The face of RcdA, a regulator of CtrA degradation in Alphaproteobacteria, poses a problem of mixed chemistry. Its helices display methionines and other greasy side chains, interspersed with polar groups and flanked by charges. A binder has to cover the oily parts while accommodating their polar neighbors.

The target sequence: MPETTAFSPAWRADVIQDFARSELFERTFQEGMELVEETAAYLDGAGRQESKLLSRNAALAYASESMRLTTRLMQVASWLLVQRAVREGDMPPAAACEDRYRLSEEYAREHEEAIEDLPSPLLLLLDRAERLYERVRHLDRRMYVEGATAQPHNPVLSHLDRLKTAFGA

The starting design, a 64-residue minibinder: SLVRKVIKMLIRLMKQVEEAGSQEALDKLIEVVEIMIEILESVPEKGPEEMEKRLDKLVEKYEN

This is the structural model for those sequences.
């Protein structure tokens, strides 16, 4: 029989708490919040003016891509806030394991035809957001999906060792 | 523009999460994200005008 049901709640809770307290999480959280703020400042400022100078096709791509950027950042921000809530004791680790808190792979990034005609500052934000999204998606899978199916010799010790190796130490 | 309203709504919801420090506030933000994803995934079938209508309604609901 598969070992997919062997992951204990206490081991899972320890993993989640250790990540939420980690320097890796803190750096990732700060990066995400800064990117949200930079994106908002751009879209409310220079982005408004630059979008008026675009061709018809580029203006359509601007609207589409800026909305996708915003949604992607909301996915990342909400995920980061869940982990912080666990760190602060505002949410139990078991609650963070629920499907509603997973970072969905269903919304994959797609290229627009006119993306090369977009303003350079938007292209830089899109690239940063994609990289951050992929990093957070990787962390979510390792902590909440793949970690649930891990098969260590000693689940508590082996799991902690893998986390220390994967997240640095 | 509509994207400006959306990002401002996001920031307002995030500030509410920070202020409340509660799972309820966080679940509200996540609900908005889920709705936005559904709206964006429907664009190939329903087009960008329908997306704008649905996003306008969403922003109006949470923007005060």
């Amino acid at each position: 029989m598969p070992e997919t049901t062997a992951f204990s709640p206490a081991w899972r809770a320890d993993v989640i708490q250790d990540f939420a307290r980690s320097e890796l999480f803190e750096r990732t959280f700060q990066e995400g919040m800064e990117l949200v703020e930079e994106t908002a400042a751009y879209l409310d400022g220079a982005g408004r003016q630059e979008s008026k100078l675009l061709s018809r096709n580029a203006a359509l791509a601007y609207a589409s891509e800026s909305m996708r950027l915003t949604t992607r950042l909301m996915q990342v921000a909400s995920w980061l806030l869940v982990q912080r809530a666990v760190r602060e004791g505002d949410m139990p680790p078991a609650a963070a394991c629920e499907d509603r808190y997973r970072l969905s792979e269903e919304y994959a990034r797609e290229h627009e035809e006119a993306i090369e005609d977009l303003p350079s500052p938007l292209l830089l934000l899109l690239d940063r957001a994609e990289r951050l999204y992929e990093r957070v998606r990787h962390l979510d899978r390792r902590m909440y999906v793949e970690g649930a199916t891990a098969q260590p010799h000693n689940p508590v010790l082996s799991h902690l060792d893998r986390l220390k190796t994967a997240f640095g130490a | 523009s509509l994207v400006r309203k959306v990002i401002k709504m996001l920031i307002r919801l995030m500030k509410q999460v920070e202020e409340a420090g509660s799972q309820e506030a966080l679940d509200k933000l996540i609900e908005v994200v889920e709705i936005m994803i559904e709206i964006l995934e429907s664009v190939p079938e329903k087009g960008p005008e329908e997306m704008e209508k649905r996003l306008d309604k969403l922003v109006e609901k949470y923007e005060n």

The binder lays its first two helices across this face. Every structure and outcome here is computed, so the binding verdicts are predictions rather than measurements. Each round makes one substitution in the reference, the best design so far.

## Round 1: K8P

With K8P, the binder's predicted hold on the target loosens sharply. K8, in helix 1, forms a salt bridge with target D44, whereas proline makes no lasting contact. Proline also lacks the backbone NH that a helix needs, so the likely problem is a distorted helix 1. The starting design remains the reference.

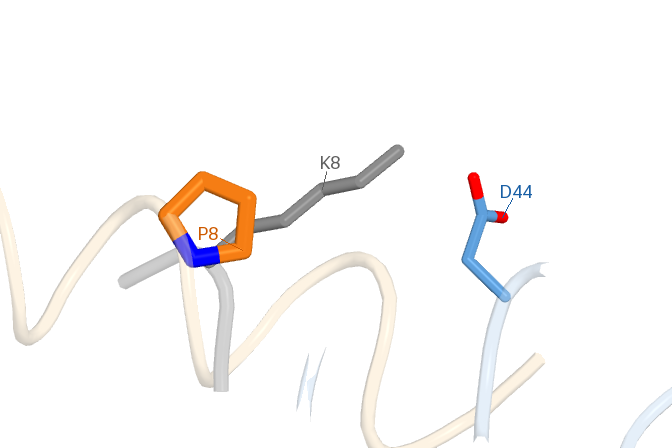
K8P beside target D44, with the old side chain in gray, the new one in orange and target residues in blue. Dashes in these pictures mark polar contacts in a single prediction; some don't hold up in repeat predictions, and the text doesn't count them.

## Round 2: I37F

If the binder takes on I37F, its complex is predicted to form far less readily. I37, in helix 2, rests against target Q75, while phenylalanine touches T71 and Y107 instead. The rigid ring may be the wrong shape for this spot, and isoleucine stays.

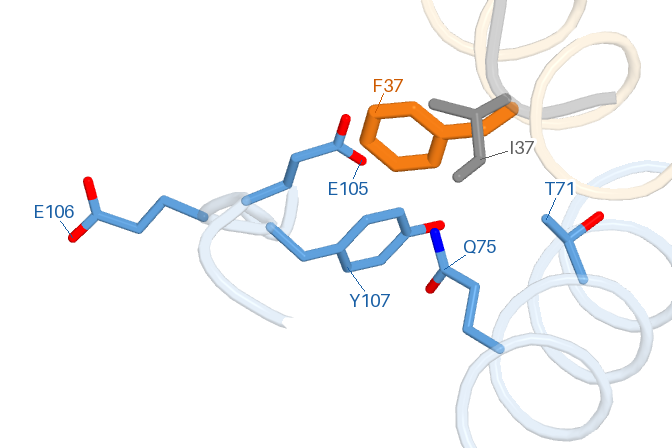
I37F with target T71, Q75 and Y107.

## Round 3: L10F

For the L10F variant, predicted affinity rises. Leucine at this helix 1 position touches target M74, and phenylalanine keeps that contact while extending to A77. A longer hydrophobic side chain plausibly fills the space between the target's helices better. L10F is carried forward.

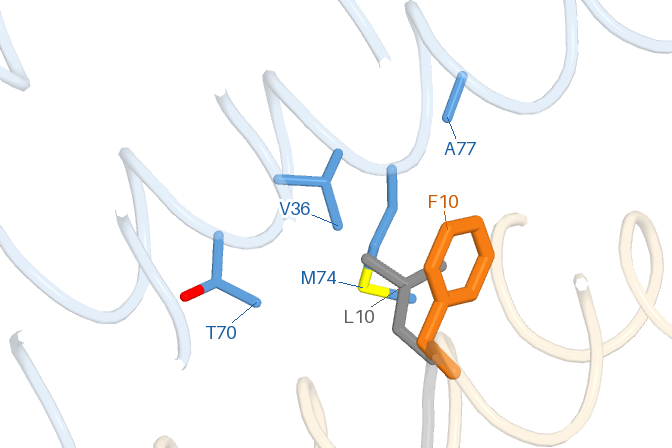
L10F among target V36, T70, M74 and A77.

## Round 4: E50K

Next comes E50K, and predicted affinity improves. Position 50 lies in helix 3, where neither side chain has a persistent target contact. Elsewhere the model shifts: binder F10 picks up target V36 and binder I37 picks up T71, while a salt bridge to target R100 disappears. These changes offer no clear explanation for the gain. The reference now carries L10F and E50K.

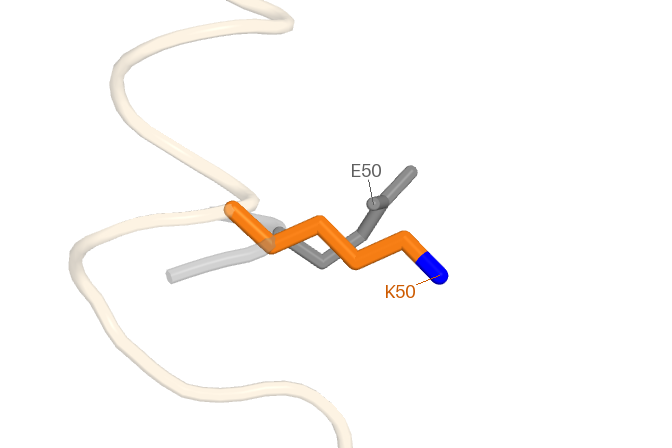
E50K, with the old binder overlaid on the new pose and no target residue near enough to draw.

## Round 5: E18D

With E18D, the modelled grip weakens. E18, in helix 1, only grazes target R84, and aspartate forms a salt bridge with it. However, binder D27 loses its own bridge to target R100. That trade, or aspartate's poorer fit to helices, may account for the decline. E18 is kept.

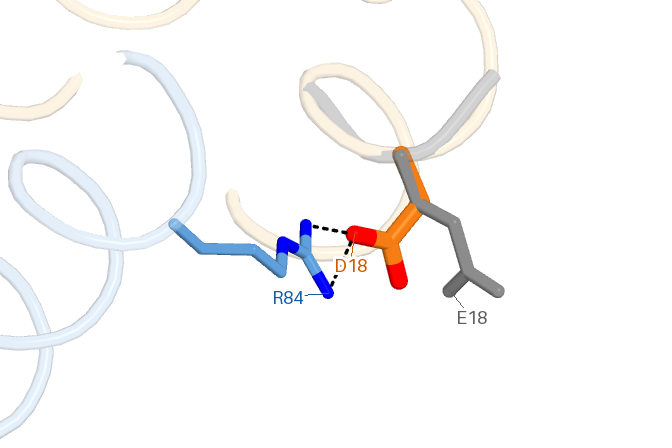
E18D beside target R84.

## Round 6: I30T

If I30T is introduced, the complex is expected to form less readily. Both side chains sit against target Y101 from helix 2, but threonine is smaller and more polar, probably a poorer cover for an aromatic ring. Binder Q23 also loses its hydrogen bond to Y101 and its contact with target M91. The reference keeps I30.

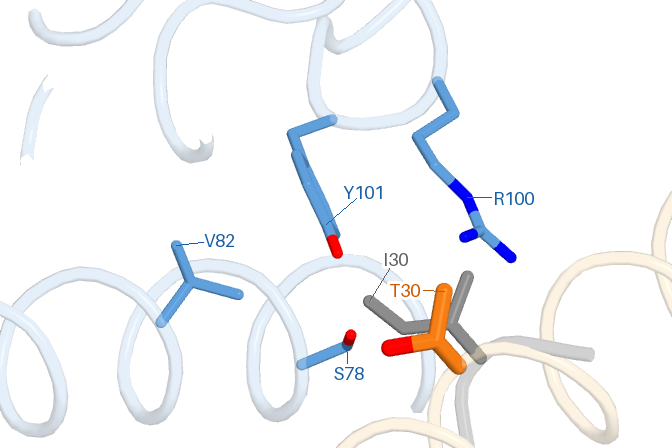
I30T near target S78, V82, R100 and Y101.

## Round 7: L29F

For L29F, predicted affinity stays about level. Binder L29, in helix 2, touches target L81, and phenylalanine adds S78. Meanwhile binder L26 loses L81, so the ring seems to redistribute the packing without improving it. The substitution is not adopted.

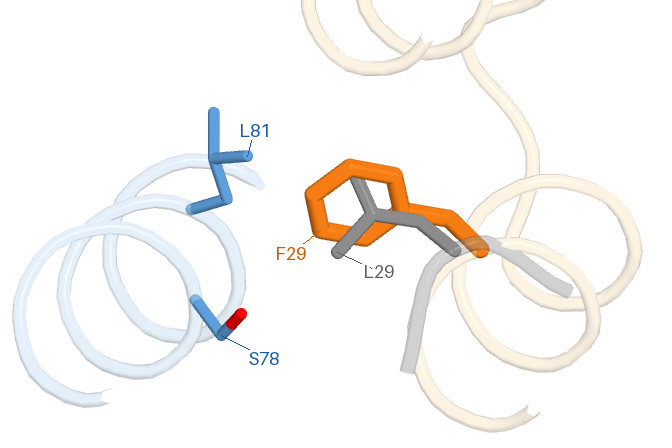
L29F with target S78 and L81.

## Round 8: V6D

The substitution is V6D, and computed affinity worsens. V6, in helix 1, lies against target M74. Aspartate keeps that contact and adds a hydrogen bond to target T70, but one bond probably cannot repay the cost of pulling a charge out of water and setting it beside methionine. Valine stays.

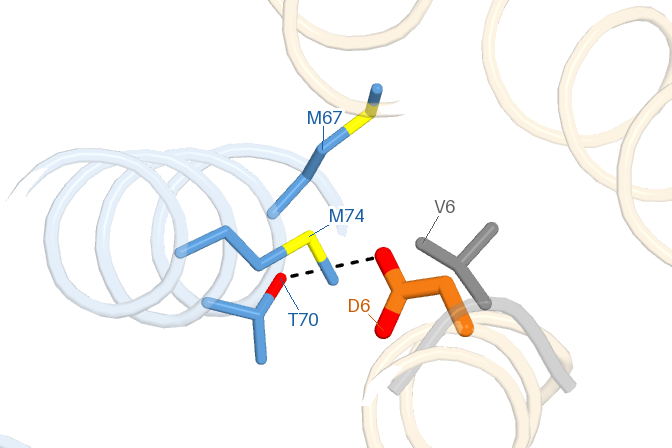
V6D among target M67, T70 and M74.

## Round 9: K8E

With K8E, the predicted hold is essentially unchanged. The binder's salt bridge to target D44 gives way to two negative charges near each other. Tolerance of this reversal suggests that the bridge contributes little, and that proline's trouble in round 1 lay in the backbone. The reference retains K8.

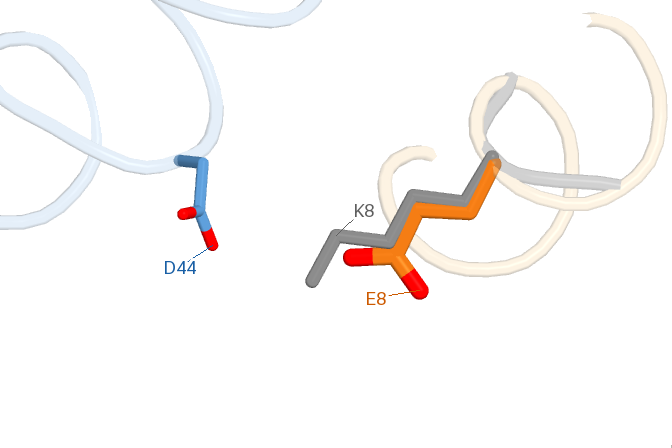
K8E beside target D44.

## Round 10: I37Q

If the binder undergoes I37Q, the complex is predicted to form much less readily. Isoleucine now touches both target T71 and Q75. Glutamine hydrogen-bonds to Q75 but gives up T71, and binder F10 and L26 lose hydrophobic contacts too. Together with round 2, this suggests that a compact, nonpolar side chain suits the position despite its polar neighbors. I37 remains.

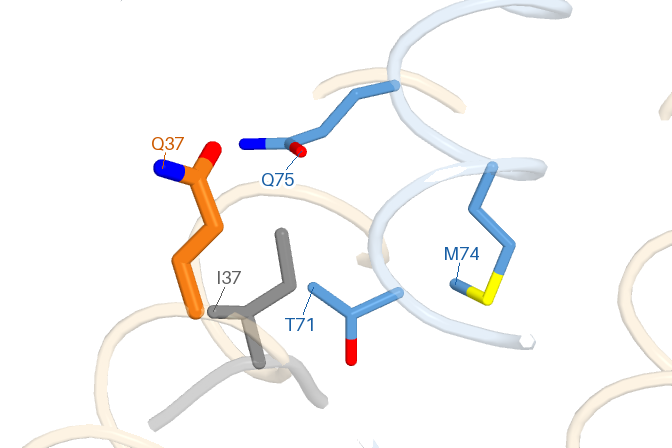
I37Q with target T71, M74 and Q75.

## Round 11: F10I

For the F10I variant, expected affinity falls. Isoleucine keeps target V36 and M74 but misses A77, and binder M14 loses V36 and L81. Being hydrophobic is apparently not enough here, and the short, branched shape may fill the space poorly. F10 is retained.

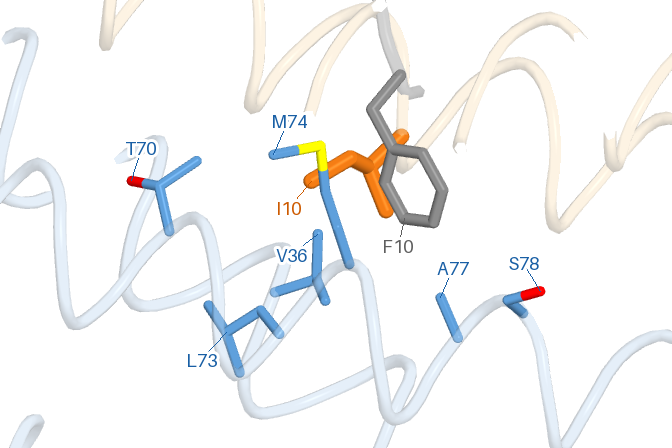
F10I among target V36, M74 and A77.

## Round 12: F10M

Now F10M: predicted affinity is roughly maintained. Of phenylalanine's three target partners, methionine keeps only M74, so the contacts alone do not explain the tie. Neither a ring nor the A77 contact seems essential, and a long, flexible chain may occupy the space well enough. The reference keeps phenylalanine.

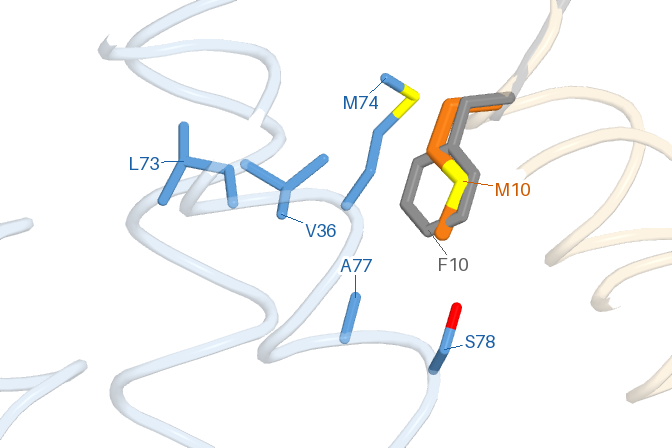
F10M with target V36, M74 and A77.

## Round 13: V33A

With V33A, the computed hold stays much the same. Binder V33, in helix 2, presses on target M74, while alanine merely brushes M74 and S78. Binder positions 6, 10 and 36 also meet M74, which may make this valine's bulk dispensable. With nothing gained, V33 stays.

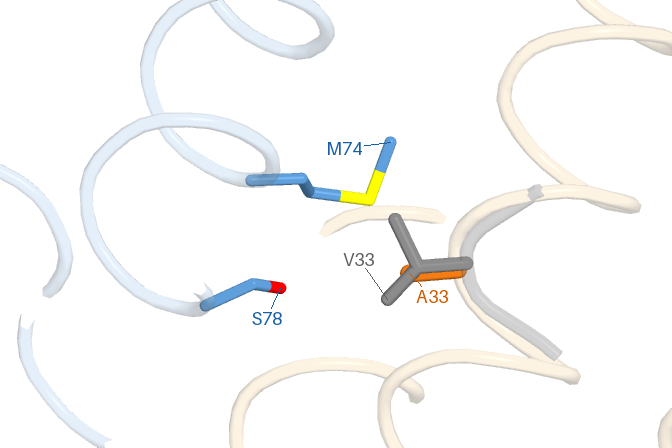
V33A beside target M74 and S78.

## Round 14: E18M

If E18M is made, the complex is expected to form about as readily. Where glutamate skims target R84, methionine lies against both R84 and L81. This position at the edge of the interface appears not to need a negative charge, nor to reward extra hydrophobic contact. The reference is unchanged.

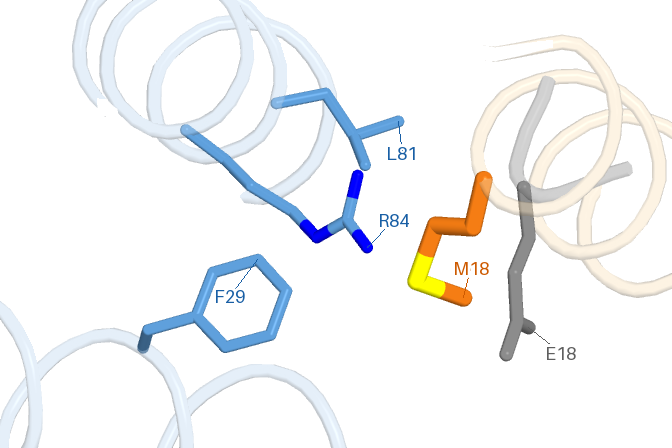
E18M near target F29, L81 and R84.

## Round 15: M36R

For M36R, predicted affinity drops steeply. Binder M36, in helix 2, sits against target M74. Arginine keeps that contact and hydrogen-bonds to target T70, T71 and the backbone of M67, while binder I7, F10 and I37 each lose a contact. Burying a bulky charge without an acidic partner probably costs more than those bonds return. M36 is kept.

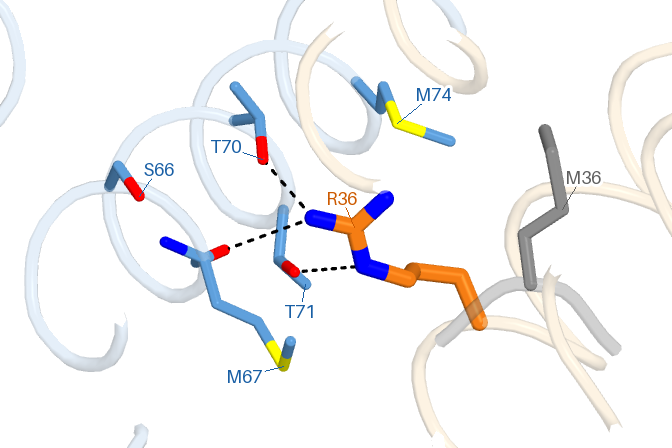
M36R among target M67, T70, T71 and M74.

## Round 16: S22N

With S22N, predicted affinity holds about steady. Position 22 is in the loop between binder helices 1 and 2, and serine and asparagine alike make only glancing contact with target D90. One small, neutral polar residue seems as good as the other, and S22 stays.

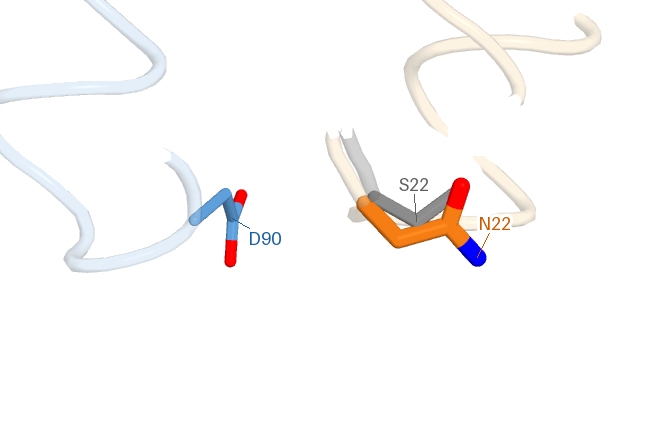
S22N beside target D90.

## Round 17: K8H

With K8H, the modelled grip is much as before. Histidine still rests against target D44, with a hydrogen bond in place of lysine's salt bridge. As in round 9, the position looks indifferent to charge. The substitution is not carried forward.

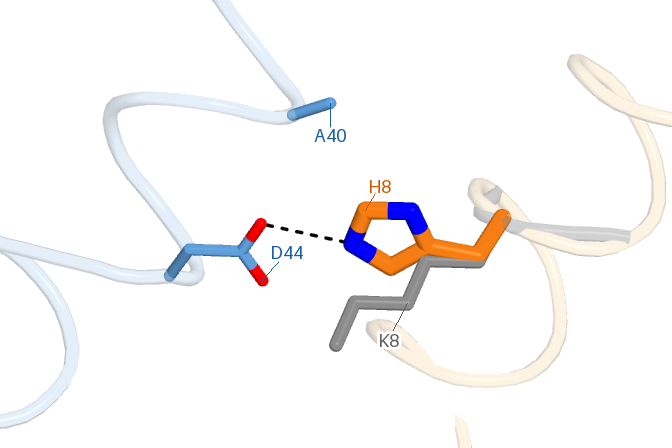
K8H near target A40 and D44.

## Round 18: F10A

If the binder takes on F10A, the complex is predicted to form far less readily. Alanine touches target M74 but loses V36 and A77, and contacts shift along helix 1. Methionine also touches only M74, so the likelier cause is lost volume, leaving a hollow in the interface. F10 remains.

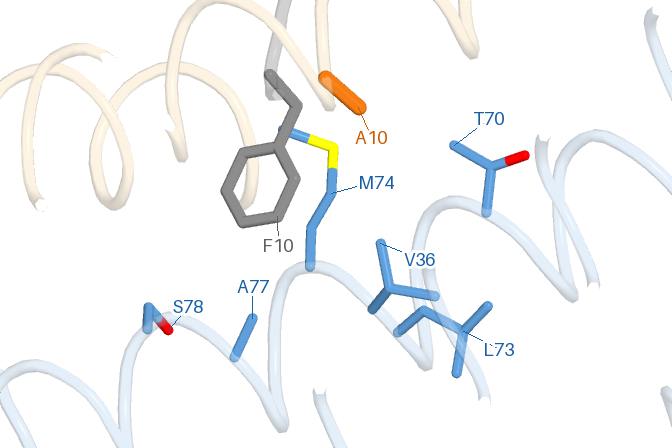
F10A among target V36, M74 and A77.

## Round 19: S22E

For the S22E variant, predicted affinity falls sharply. Serine's faint contact with target D90 disappears, and neighboring binder Q23 loses its contact with target M91 and its hydrogen bond to Y101. Since neutral asparagine is tolerated, repulsion from D90 is a plausible cause, though the longer side chain could also unsettle the loop. S22 is kept.

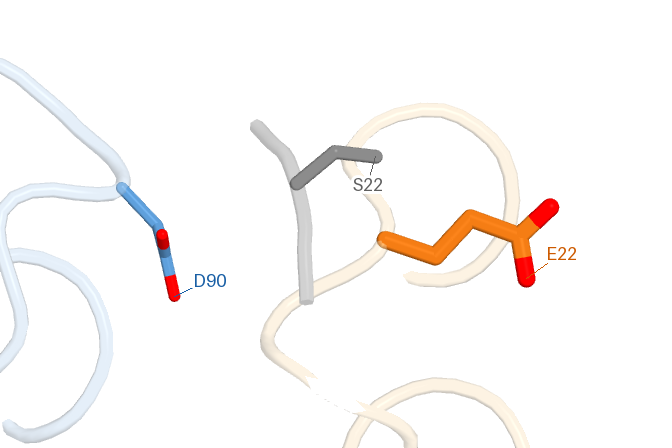
S22E near target D90.

## What this target asks of a binder

The best design carries L10F and E50K, and its predicted binding is far better than that of the start, with a confidently modelled interface.

The final sequence: SLVRKVIKMFIRLMKQVEEAGSQEALDKLIEVVEIMIEILESVPEKGPEKMEKRLDKLVEKYEN

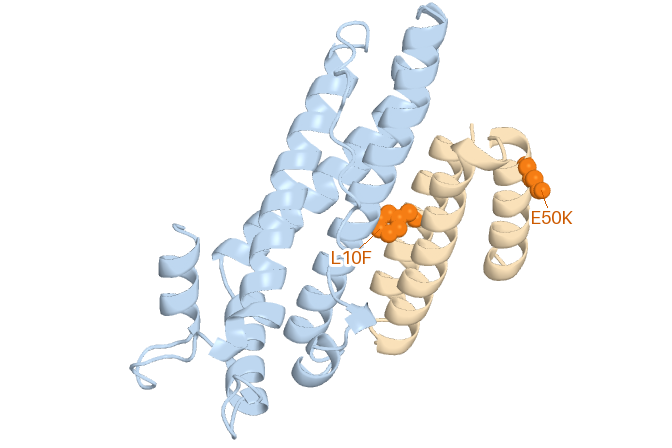
The final complex, with the target in pale blue, the binder in pale orange and side chains that differ from the start as orange spheres.

The predictions favor a hydrophobic core around target M74. Binder position 10 does best with a long nonpolar side chain, phenylalanine or methionine. Valine at 6 and methionine at 36 flank it, with isoleucine at 37 against target T71 and Q75 and isoleucine at 30 against Y101. Binder I7, M14 and L26 extend the packing, and Q23 and D27 make polar links to target Y101, though none of these is varied here.

Binder positions 8, 18, 29 and 33 allow some freedom. The models prefer a neutral polar residue at 22 and, for reasons the contacts leave open, lysine over glutamate at 50.

They disfavor proline within helix 1, a small or short branched residue at 10, a ring at 37, aspartate at 18 and glutamate at 22. Above all, they disfavor polar or charged replacements in the core: at positions 6, 36 and 37, such side chains gain hydrogen bonds to the target and still lower the predicted affinity.